The target was a NUDIX hydrolase from Chloroflexota, possibly a single domain of the protein.

Target sequence: MSSLTSFLARLRDRTLRRRKVAPKAKALLWDDSGAILLIKHPLETQWRLPGGFAAVDESVYDAVLRTIRELTGLQAINPIPIARVDESQFRPDAMYGDFFQMYATLFLVTRWEGDLRPVDINWGVRFFPGDRMPPNLHDEVSHALKALRAFEKTGMMQTY

Starting minibinder sequence: MKTVTLTKEEFAYLHMGRVEDPALIKIMKDEGMTVFGVEKSNDISKARVYMVDKDGNEYMFKAA

In silico complex, binder last:
């Protein structure tokens, strides 16, 4: 079976098995120095939060653990849900909202184990101290930080 | 270069999920398919994803 044929079969199967509402999990993950973990796809210009879609029969809690491990090699410990996010406000390339209703749960992660092992050597996977943030940040990062500040102030899960 | 036409839903998932879904990233890696270019658009019919397999064959993916 050719690479293309096998790839197409798996792509189509994954498309059929995903939920119409595509729940996501994403994380604000910090190290002890207050640096935040960000990721960047090699063909994109913006740094963004680690995250991914929950699979069928997978909770967003389990999805955030799995996606952090898959993207970064780290094992998050006791992620705390802090916000529910309507991802449509970040206007992914045009019409994708027509095919996906994207909602995310934002988790705070301050405990984790392991060493960074990016999903692919060409991906950016790095901790950035607050005084050395990269210049091209996805808008989600500032919104997530605002939600964290509100969560810390109120003790209540945010919605944005 | 070979043109591969996907349904609109399949193409939207490929175009978004290549960045946002580790499951798709793993599929691409397992199958030896590497994205080497992307065209973004407000109109899905104008968007493209370009991939190469391990043998060097190049594919242009587009929505139906």
């Amino acid at each position: 079976m050719s690479s293309l044929t096998s790839f197409l079969a798996r792509l189509r199967d994954r498309t059929l098995r995903r939920r119409k509402v595509a729940p996501k999990a994403k994380a604000l993950l910090w190290d002890d120095s207050g640096a935040i973990l960000l990721i960047k796809h090699p063909l994109e210009t913006q740094w963004r939060l680690p995250g991914g879609f929950a699979a069928v029969d997978e909770s967003v809690y389990d999805a955030v653990l799995r996606t952090i491990r898959e993207l970064t090699g780290l094992q998050a410990i006791n992620p705390i849900p802090i916000a529910r996010v309507d991802e449509s406000q970040f206007r992914p390339d045009a019409m994708y909202g027509d095919f996906f209703q994207m909602y995310a749960t934002l988790f705070l992660v301050t405990r984790w184990e392991g060493d960074l092992r990016p999903v692919d050597i060409n991906w950016g996977v790095r901790f950035f101290p607050g005084d050395r943030m990269p210049p091209n940040l996805h808008d989600e990062v500032s919104h997530a930080l605002k939600a964290l500040r509100a969560f810390e102030k109120t003790g209540m899960m945010q919605t944005y | 270069m070979k043109t591969v036409t996907l349904t609109k839903e399949e193409f939207a998932y490929l175009h978004m999920g290549r960045v946002e879904d580790p499951a798709l990233i793993k599929i691409m890696k397992d199958e030896g398919m590497t994205v080497f270019g992307v065209e973004k658009s407000n109109d899905i019919s104008k968007a493209r994803v370009y991939m190469v397999d391990k043998d060097g064959n190049e594919y242009m993916f587009k929505a139906a």

All structures and effects described here were computed, with each design judged at its predicted interface, and none was measured.

## Mutant 1: positions 6 and 53

The binder received tyrosine in place of Leu6, a first-strand residue resting on target Leu11, and lysine in place of Asp53, which grazed target Ser3. The pair was predicted to make it bind far worse than the reference, here the starting design. No reliable pose emerged, so neither substitution could be singled out.

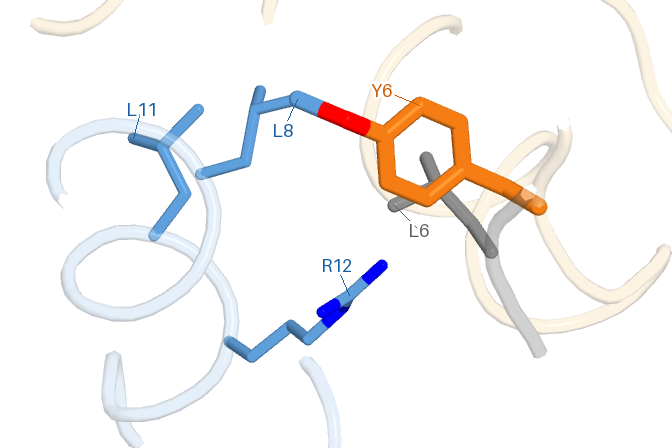
Tyrosine in place of Leu6 near target Leu8, Leu11 and Arg12, with the old side chain gray, the new one orange and target residues blue. The close-ups each come from a single predicted structure, whose polar contacts are dashed; a bond that most other predictions lack is treated as absent in the text.

## Mutant 2: position 8

Proline went in place of Lys8, which lay against target Phe99 from the binder's first helix. The prediction amounted to a neutral substitution for binding. Pro8 still met Phe99, and binder Glu20 gained contact with target Arg48. Proline often fits at the start of a helix, and its ring probably replaced the lysine's nonpolar stem.

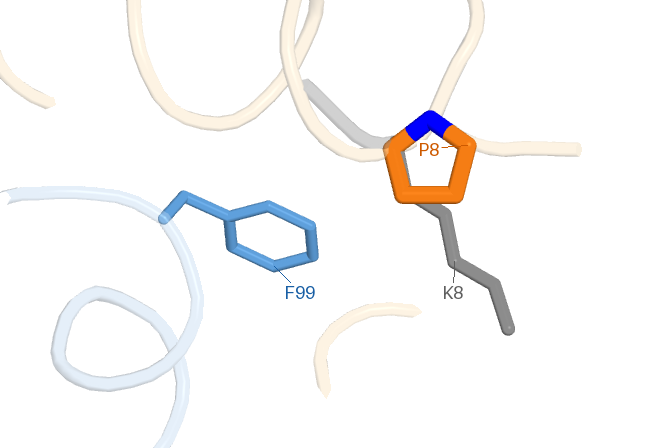
Proline in place of Lys8, beside target Phe99.

## Mutant 3: position 30

In the binder's second helix, glutamate went in place of Asp30, which formed a salt bridge with target Arg10. Versus the reference, this mutant was predicted to be an equally good binder. The bridge survived, suggesting that the flexible arginine could accommodate either length of acid.

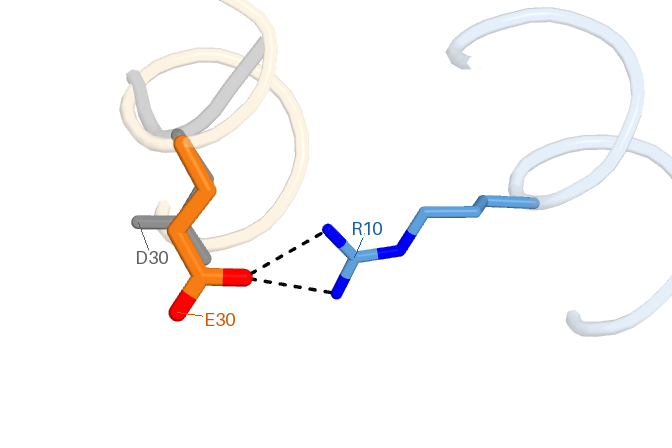
Glutamate in place of Asp30, beside target Arg10.

## Mutant 4: positions 9, 12 and 24

This mutant had lysine in place of Glu9, proline in place of Ala12 and valine in place of Leu24. On the target, Glu9 had touched Thr15, Ala12 had nestled against Tyr96, Phe99 and Phe100, and Leu24 had brushed Phe7 and Leu11. Introduced together, the substitutions compromised predicted affinity. The pose was uncertain. Proline within the first helix was a plausible cause, since it lacks the backbone hydrogen a helix needs, but it was not tested alone.

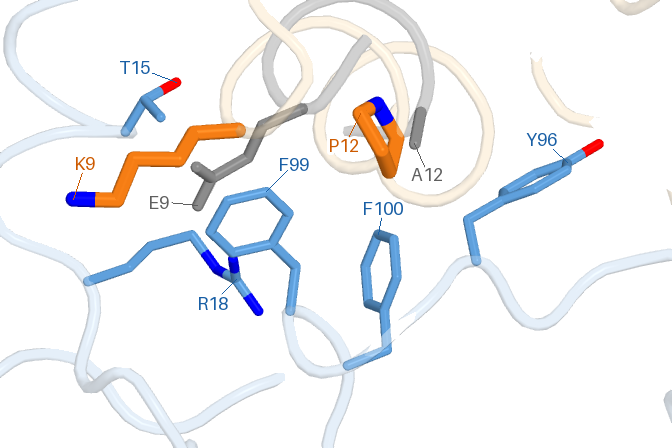
Proline in place of Ala12 and lysine in place of Glu9, with target Thr15, Arg18, Tyr96, Phe99 and Phe100.

## Mutant 5: positions 28 and 40

Tyrosine went in place of Met28, which leaned on target Phe7, and arginine in place of Lys40, a loop residue paired with target Glu44. Of the reference and the mutant, neither was predicted to bind better. Both interactions persisted, probably because tyrosine still offered a nonpolar surface and arginine a positive charge.

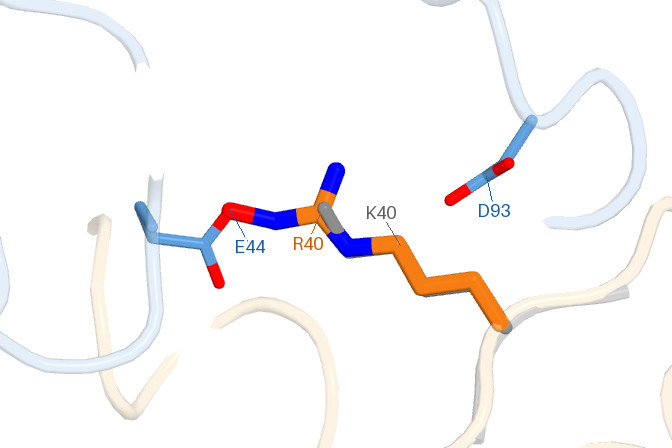
Arginine in place of Lys40, with target Glu44 and Asp93.

## Mutant 6: positions 15 and 19

The binder took proline in place of His15, a first-helix residue hydrogen-bonded to target Tyr96, and serine in place of Val19, a loop residue against target His41 and Glu44. The predicted result: a worse binder. It could not be placed dependably on the target. Proline might have bent the helix and removed the hydrogen bond, while serine offered less surface than valine.

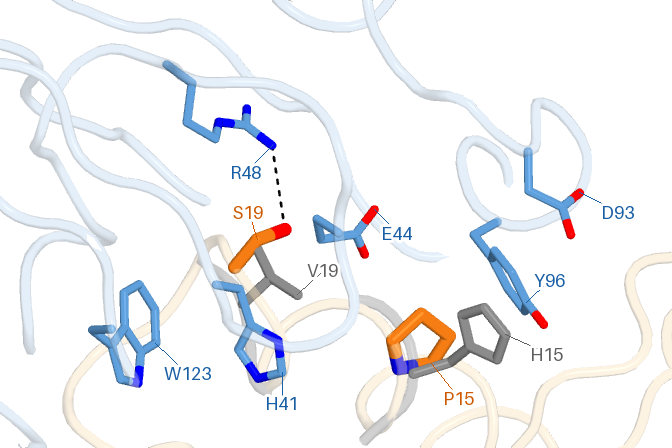
Serine in place of Val19 and proline in place of His15, with target His41, Glu44, Arg48, Asp93, Tyr96 and Trp123.

## Mutant 7: position 19

Serine in place of Val19, the neighbor of target His41 and Glu44, was then tried alone. The design was predicted to bind no differently. Ser19 kept His41 and let go of Glu44. Because this was tolerated, the previous loss probably came from Pro15, alone or in combination with the serine.

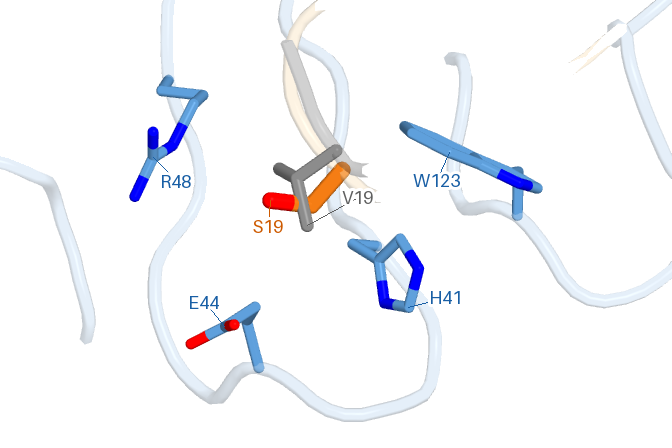
Serine in place of Val19, with target His41, Glu44, Arg48 and Trp123.

## Mutant 8: position 29

Tyrosine went in place of Lys29, which reached from the second helix to hydrogen-bond with the backbone of target Val119. In the model, this counted as a neutral substitution. Tyr29 found no lasting partner, while binder Glu20 gained contact with target Phe53. The lysine's bond apparently contributed little, as is common where water competes.

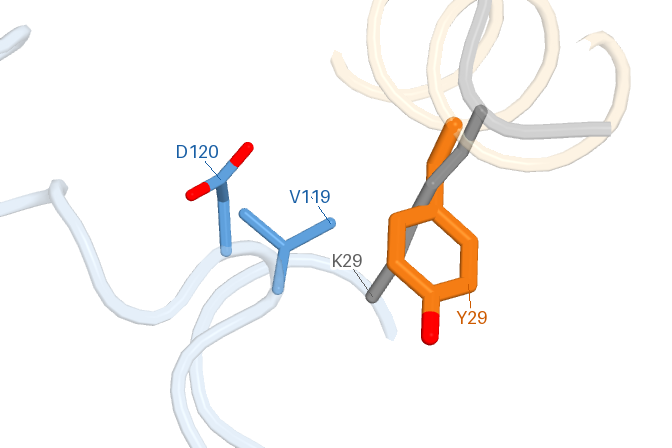
Tyrosine in place of Lys29, with target Val119 and Asp120.

## Mutant 9: positions 9, 20 and 43

The substitutions were glutamine in place of Glu9, lysine in place of Glu20 and glycine in place of Asp43. Glu9 had touched target Thr15, and Asp43 had no consistent partner. Glu20, in a loop, had paired with target Lys24 while lying near target Glu87. Versus the reference, the mutant was predicted to be a far weaker binder. No credible pose was found. A positive charge facing target Lys24 could have been repulsive, although the other substitutions might also have contributed.

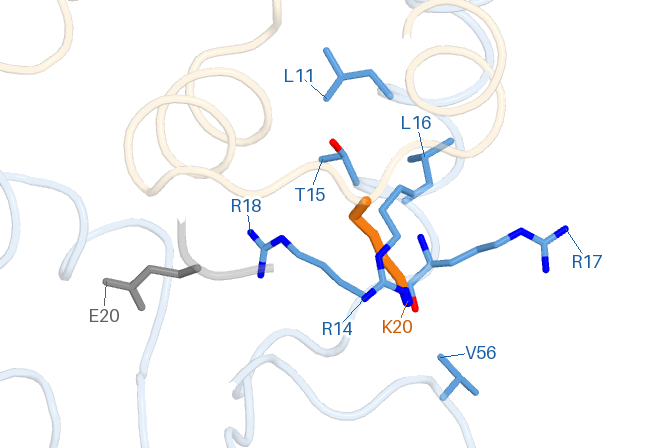
Lysine in place of Glu20, with the mutant laid onto the reference pose and target Leu11, Arg14, Thr15, Leu16, Arg17, Arg18 and Val56 drawn.

## Mutant 10: positions 31 and 38

Lysine went in place of Glu31, and glutamate in place of Val38, a strand residue that skimmed target Leu43. From the second helix, Glu31 had hydrogen-bonded to target Ser3 and Ser6, lain against Phe7 and formed a salt bridge with Arg10. With both introduced, predicted affinity was conserved. Lys31 kept the hydrogen bonds and packing, but target Arg10 lost its bridges to binder positions 30 and 31, and Glu38 sat near the like-charged target Glu44. The Arg10 bridges therefore seemed dispensable.

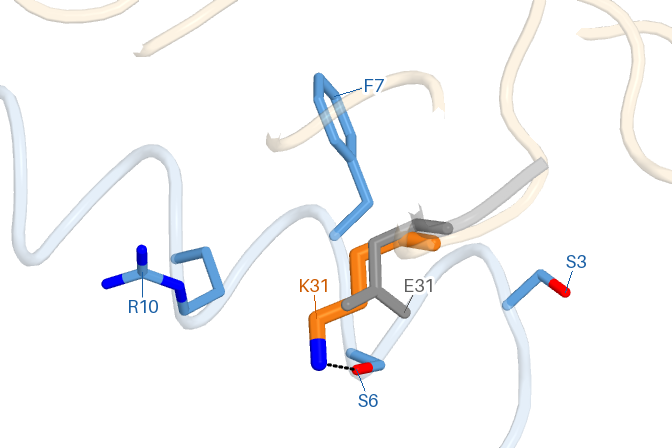
Lysine in place of Glu31, with target Ser3, Ser6, Phe7 and Arg10.

## Mutant 11: positions 20 and 40

Asparagine in place of Glu20 and tyrosine in place of Lys40 altered the partners of target Lys24 and Glu44, respectively. Between mutant and reference, the prediction favored neither as a binder. Asn20 made only glancing contacts, and binder Ala12 lost target Phe100. Tyr40, however, hydrogen-bonded to target Glu44 and rested on target Pro92. Either the two salt bridges mattered little, or the tyrosine made up for them.

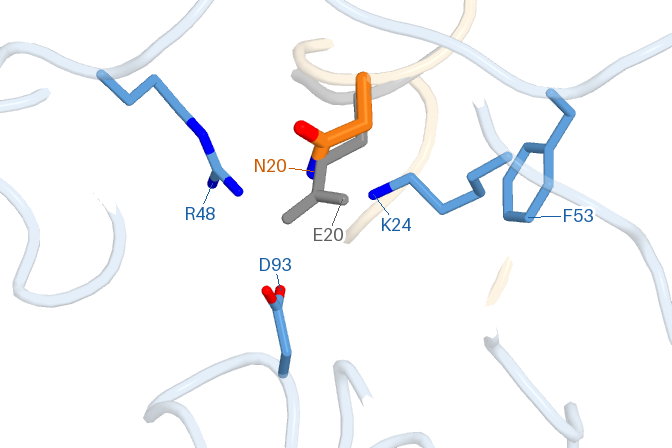
Asparagine in place of Glu20, with target Lys24, Arg48, Phe53 and Asp93.

## Mutant 12: positions 18 and 31

Tyrosine went in place of Arg18, a first-helix residue paired with target Glu44, and aspartate in place of Glu31, which engaged target Ser3, Ser6, Phe7 and Arg10. The computed outcome: a better binder. Tyr18 hydrogen-bonded to target Glu44 and laid its ring against His41. Asp31 kept the glutamate's interactions and added a hydrogen bond to the backbone of target Phe7. Either the ring or the shorter acid could have improved the fit. Both were carried forward in the new reference.

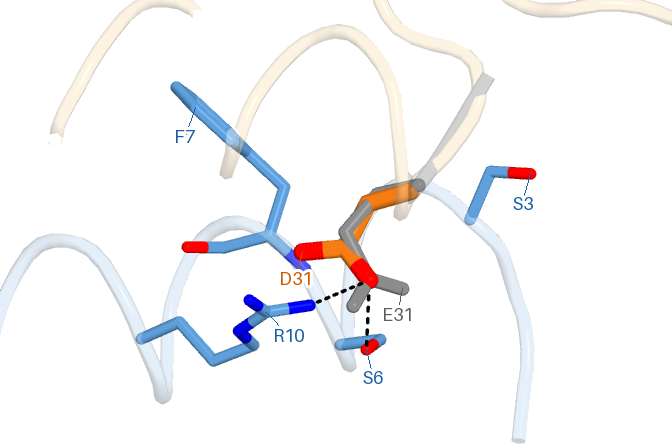
Aspartate in place of Glu31, with target Ser3, Ser6, Phe7 and Arg10.

## Mutant 13: positions 9, 31 and 36

This mutant had asparagine in place of Glu9, proline in place of Asp31 and glutamine in place of Phe36. On the target, Glu9 now touched Thr15 and Phe99, Asp31 held the stretch from Ser3 to Arg10, and Phe36 grazed Leu43. Together they were predicted to make the design bind far worse. No trustworthy pose remained. Proline could not make the side-chain hydrogen bonds available to glutamate, lysine or aspartate, and losing Phe36 might have loosened the binder's fold, but the causes were not separable.

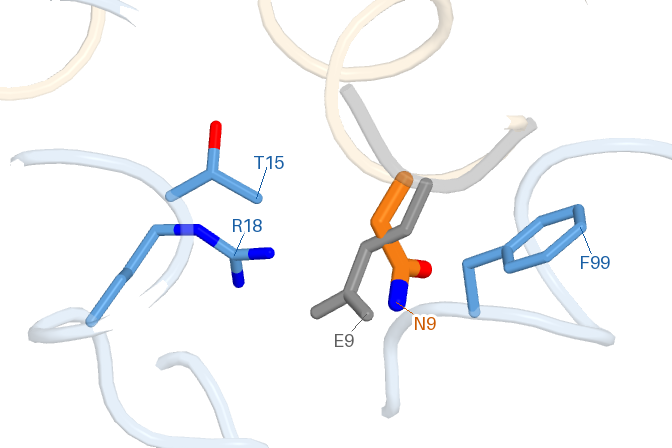
Asparagine in place of Glu9, with the mutant laid onto the reference pose and target Thr15, Arg18 and Phe99 drawn.

## Mutant 14: positions 12 and 20

Glutamate went in place of Ala12, which sat against target Phe99 and Phe100, and glutamine in place of Glu20, now bridged to target Lys24, Arg48 and Arg91. The pair amounted to a predicted downgrade to binding. Glu12 left both phenylalanines for target Tyr96 and the Gly97 backbone. Gln20 traded its salt bridges for hydrogen bonds to target Lys24 and the Leu49 backbone. Since a neutral residue at position 20 had been tolerated in mutant 11, the likelier problem was a larger, charged side chain facing the aromatic patch.

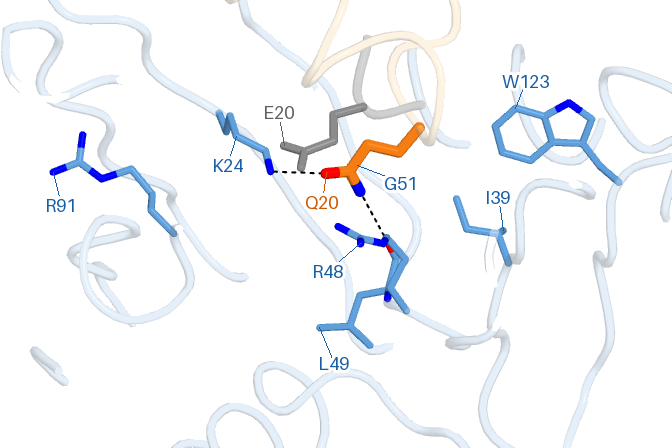
Glutamine in place of Glu20, with target Lys24, Ile39, Arg48, Leu49, Gly51, Arg91 and Trp123.

## Mutant 15: position 6

Tyrosine in place of Leu6, which rested on target Leu11, returned as a single substitution. Versus the reference, the mutant was predicted to be the far weaker binder. Yet Tyr6 touched both target Leu8 and Leu11, and binder Leu24 settled against target Phe7, so the contacts did not explain the loss. The bulky ring and its hydroxyl may have suited this nonpolar site poorly, which could also have accounted for mutant 1.

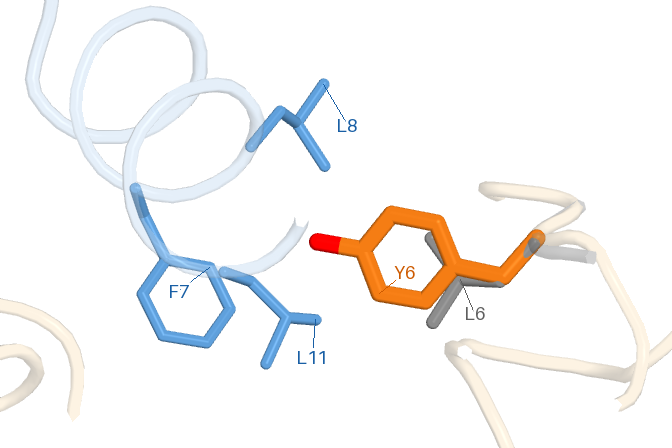
Tyrosine in place of Leu6, with target Phe7, Leu8 and Leu11.

## Mutant 16: positions 19, 23 and 41

The binder received lysine in place of Val19, glutamate in place of Ala23 and proline in place of Ser41. Val19 had lain against target His41 and Glu44. Ala23, in the second helix, had only brushed target Arg14 and Glu70, as the loop residue Ser41 had target Asp93 and Met95. Introduced together, they greatly improved predicted affinity.

Lys19 kept the valine's contacts and formed a salt bridge with target Glu44, despite the nearby positive Arg48. Glu23 paired with target Arg14, touched Ala55 and Val56, and hydrogen-bonded to the Val56 backbone. Pro41 hardly met the target but might have stiffened its loop. The new charge pairs plausibly outweighed the bridges that binder Glu20 lost to target Arg48 and Arg91, though no substitution could be credited alone. All three entered the reference.

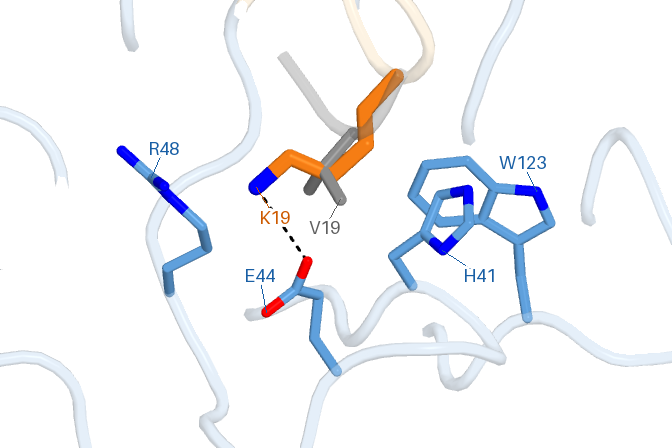
Lysine in place of Val19, with target His41, Glu44, Arg48 and Trp123.

## Mutant 17: position 15

Aspartate went in place of His15, which lay against target Tyr96 and hydrogen-bonded to it. Of the two designs, the better predicted binder was the mutant. Asp15 kept both interactions. Binder Lys2 gained contact with target Leu4 and binder Ile44 with target Tyr96, while binder Tyr18 left target His41. A carboxylate may have accepted the tyrosine's hydrogen bond more strongly than histidine did. The substitution was kept.

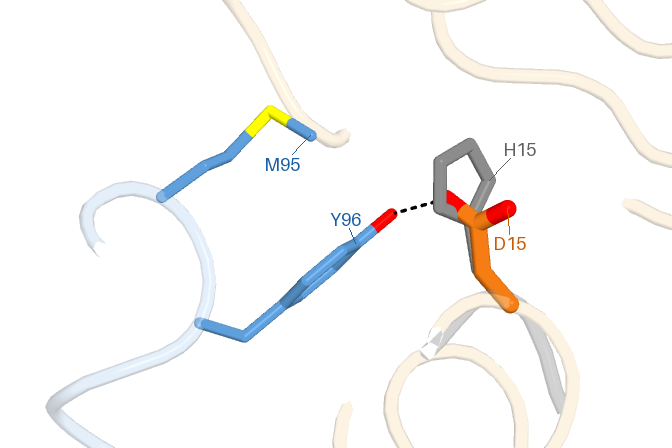
Aspartate in place of His15, with target Met95 and Tyr96.

## What the predictions favored

Mutant 17 was the best design overall, with a confidently modelled interface and far better predicted binding than the start. It carried Asp15, Tyr18, Lys19, Glu23, Asp31 and Pro41.

Final sequence: MKTVTLTKEEFAYLDMGYKEDPELIKIMKDDGMTVFGVEKPNDISKARVYMVDKDGNEYMFKAA

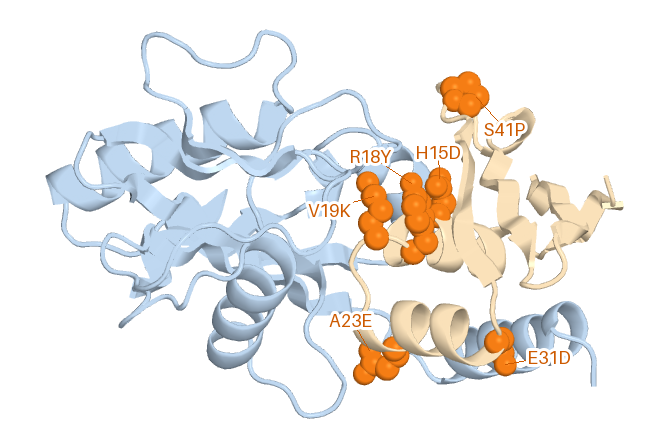
The whole final complex, with the target pale blue, the binder pale orange and side chains that differ from the start as orange spheres.

Against the target's helical face of Leu4, Phe7, Leu8 and Leu11, the favored design set nonpolar side chains, including Val4, Leu6, Ile27, Met28, Met33 and Phe61. Of these, only positions 6 and 28 were varied. At the target's aromatic patch of Tyr96, Phe99 and Phe100, the predictions favored a small Ala12 and a hydrogen-bond acceptor, aspartate, at binder position 15.

Around these patches they favored matched polar partners, although these arrived in groups: binder Tyr18 and Lys19 for target Glu44, binder Glu23 for target Arg14 and the Val56 backbone, and a hydrogen-bonding side chain at binder position 31 for target Ser6. Binder positions 8, 28, 29, 30 and 40 tolerated the replacements tried.

The clearest thing to avoid was tyrosine at binder position 6. On less direct evidence, the predictions also argued against proline at binder positions 12, 15 or 31, glutamate at 12 and lysine at 20. Every mutant that replaced binder Glu9 also fared worse, but always alongside another plausible cause.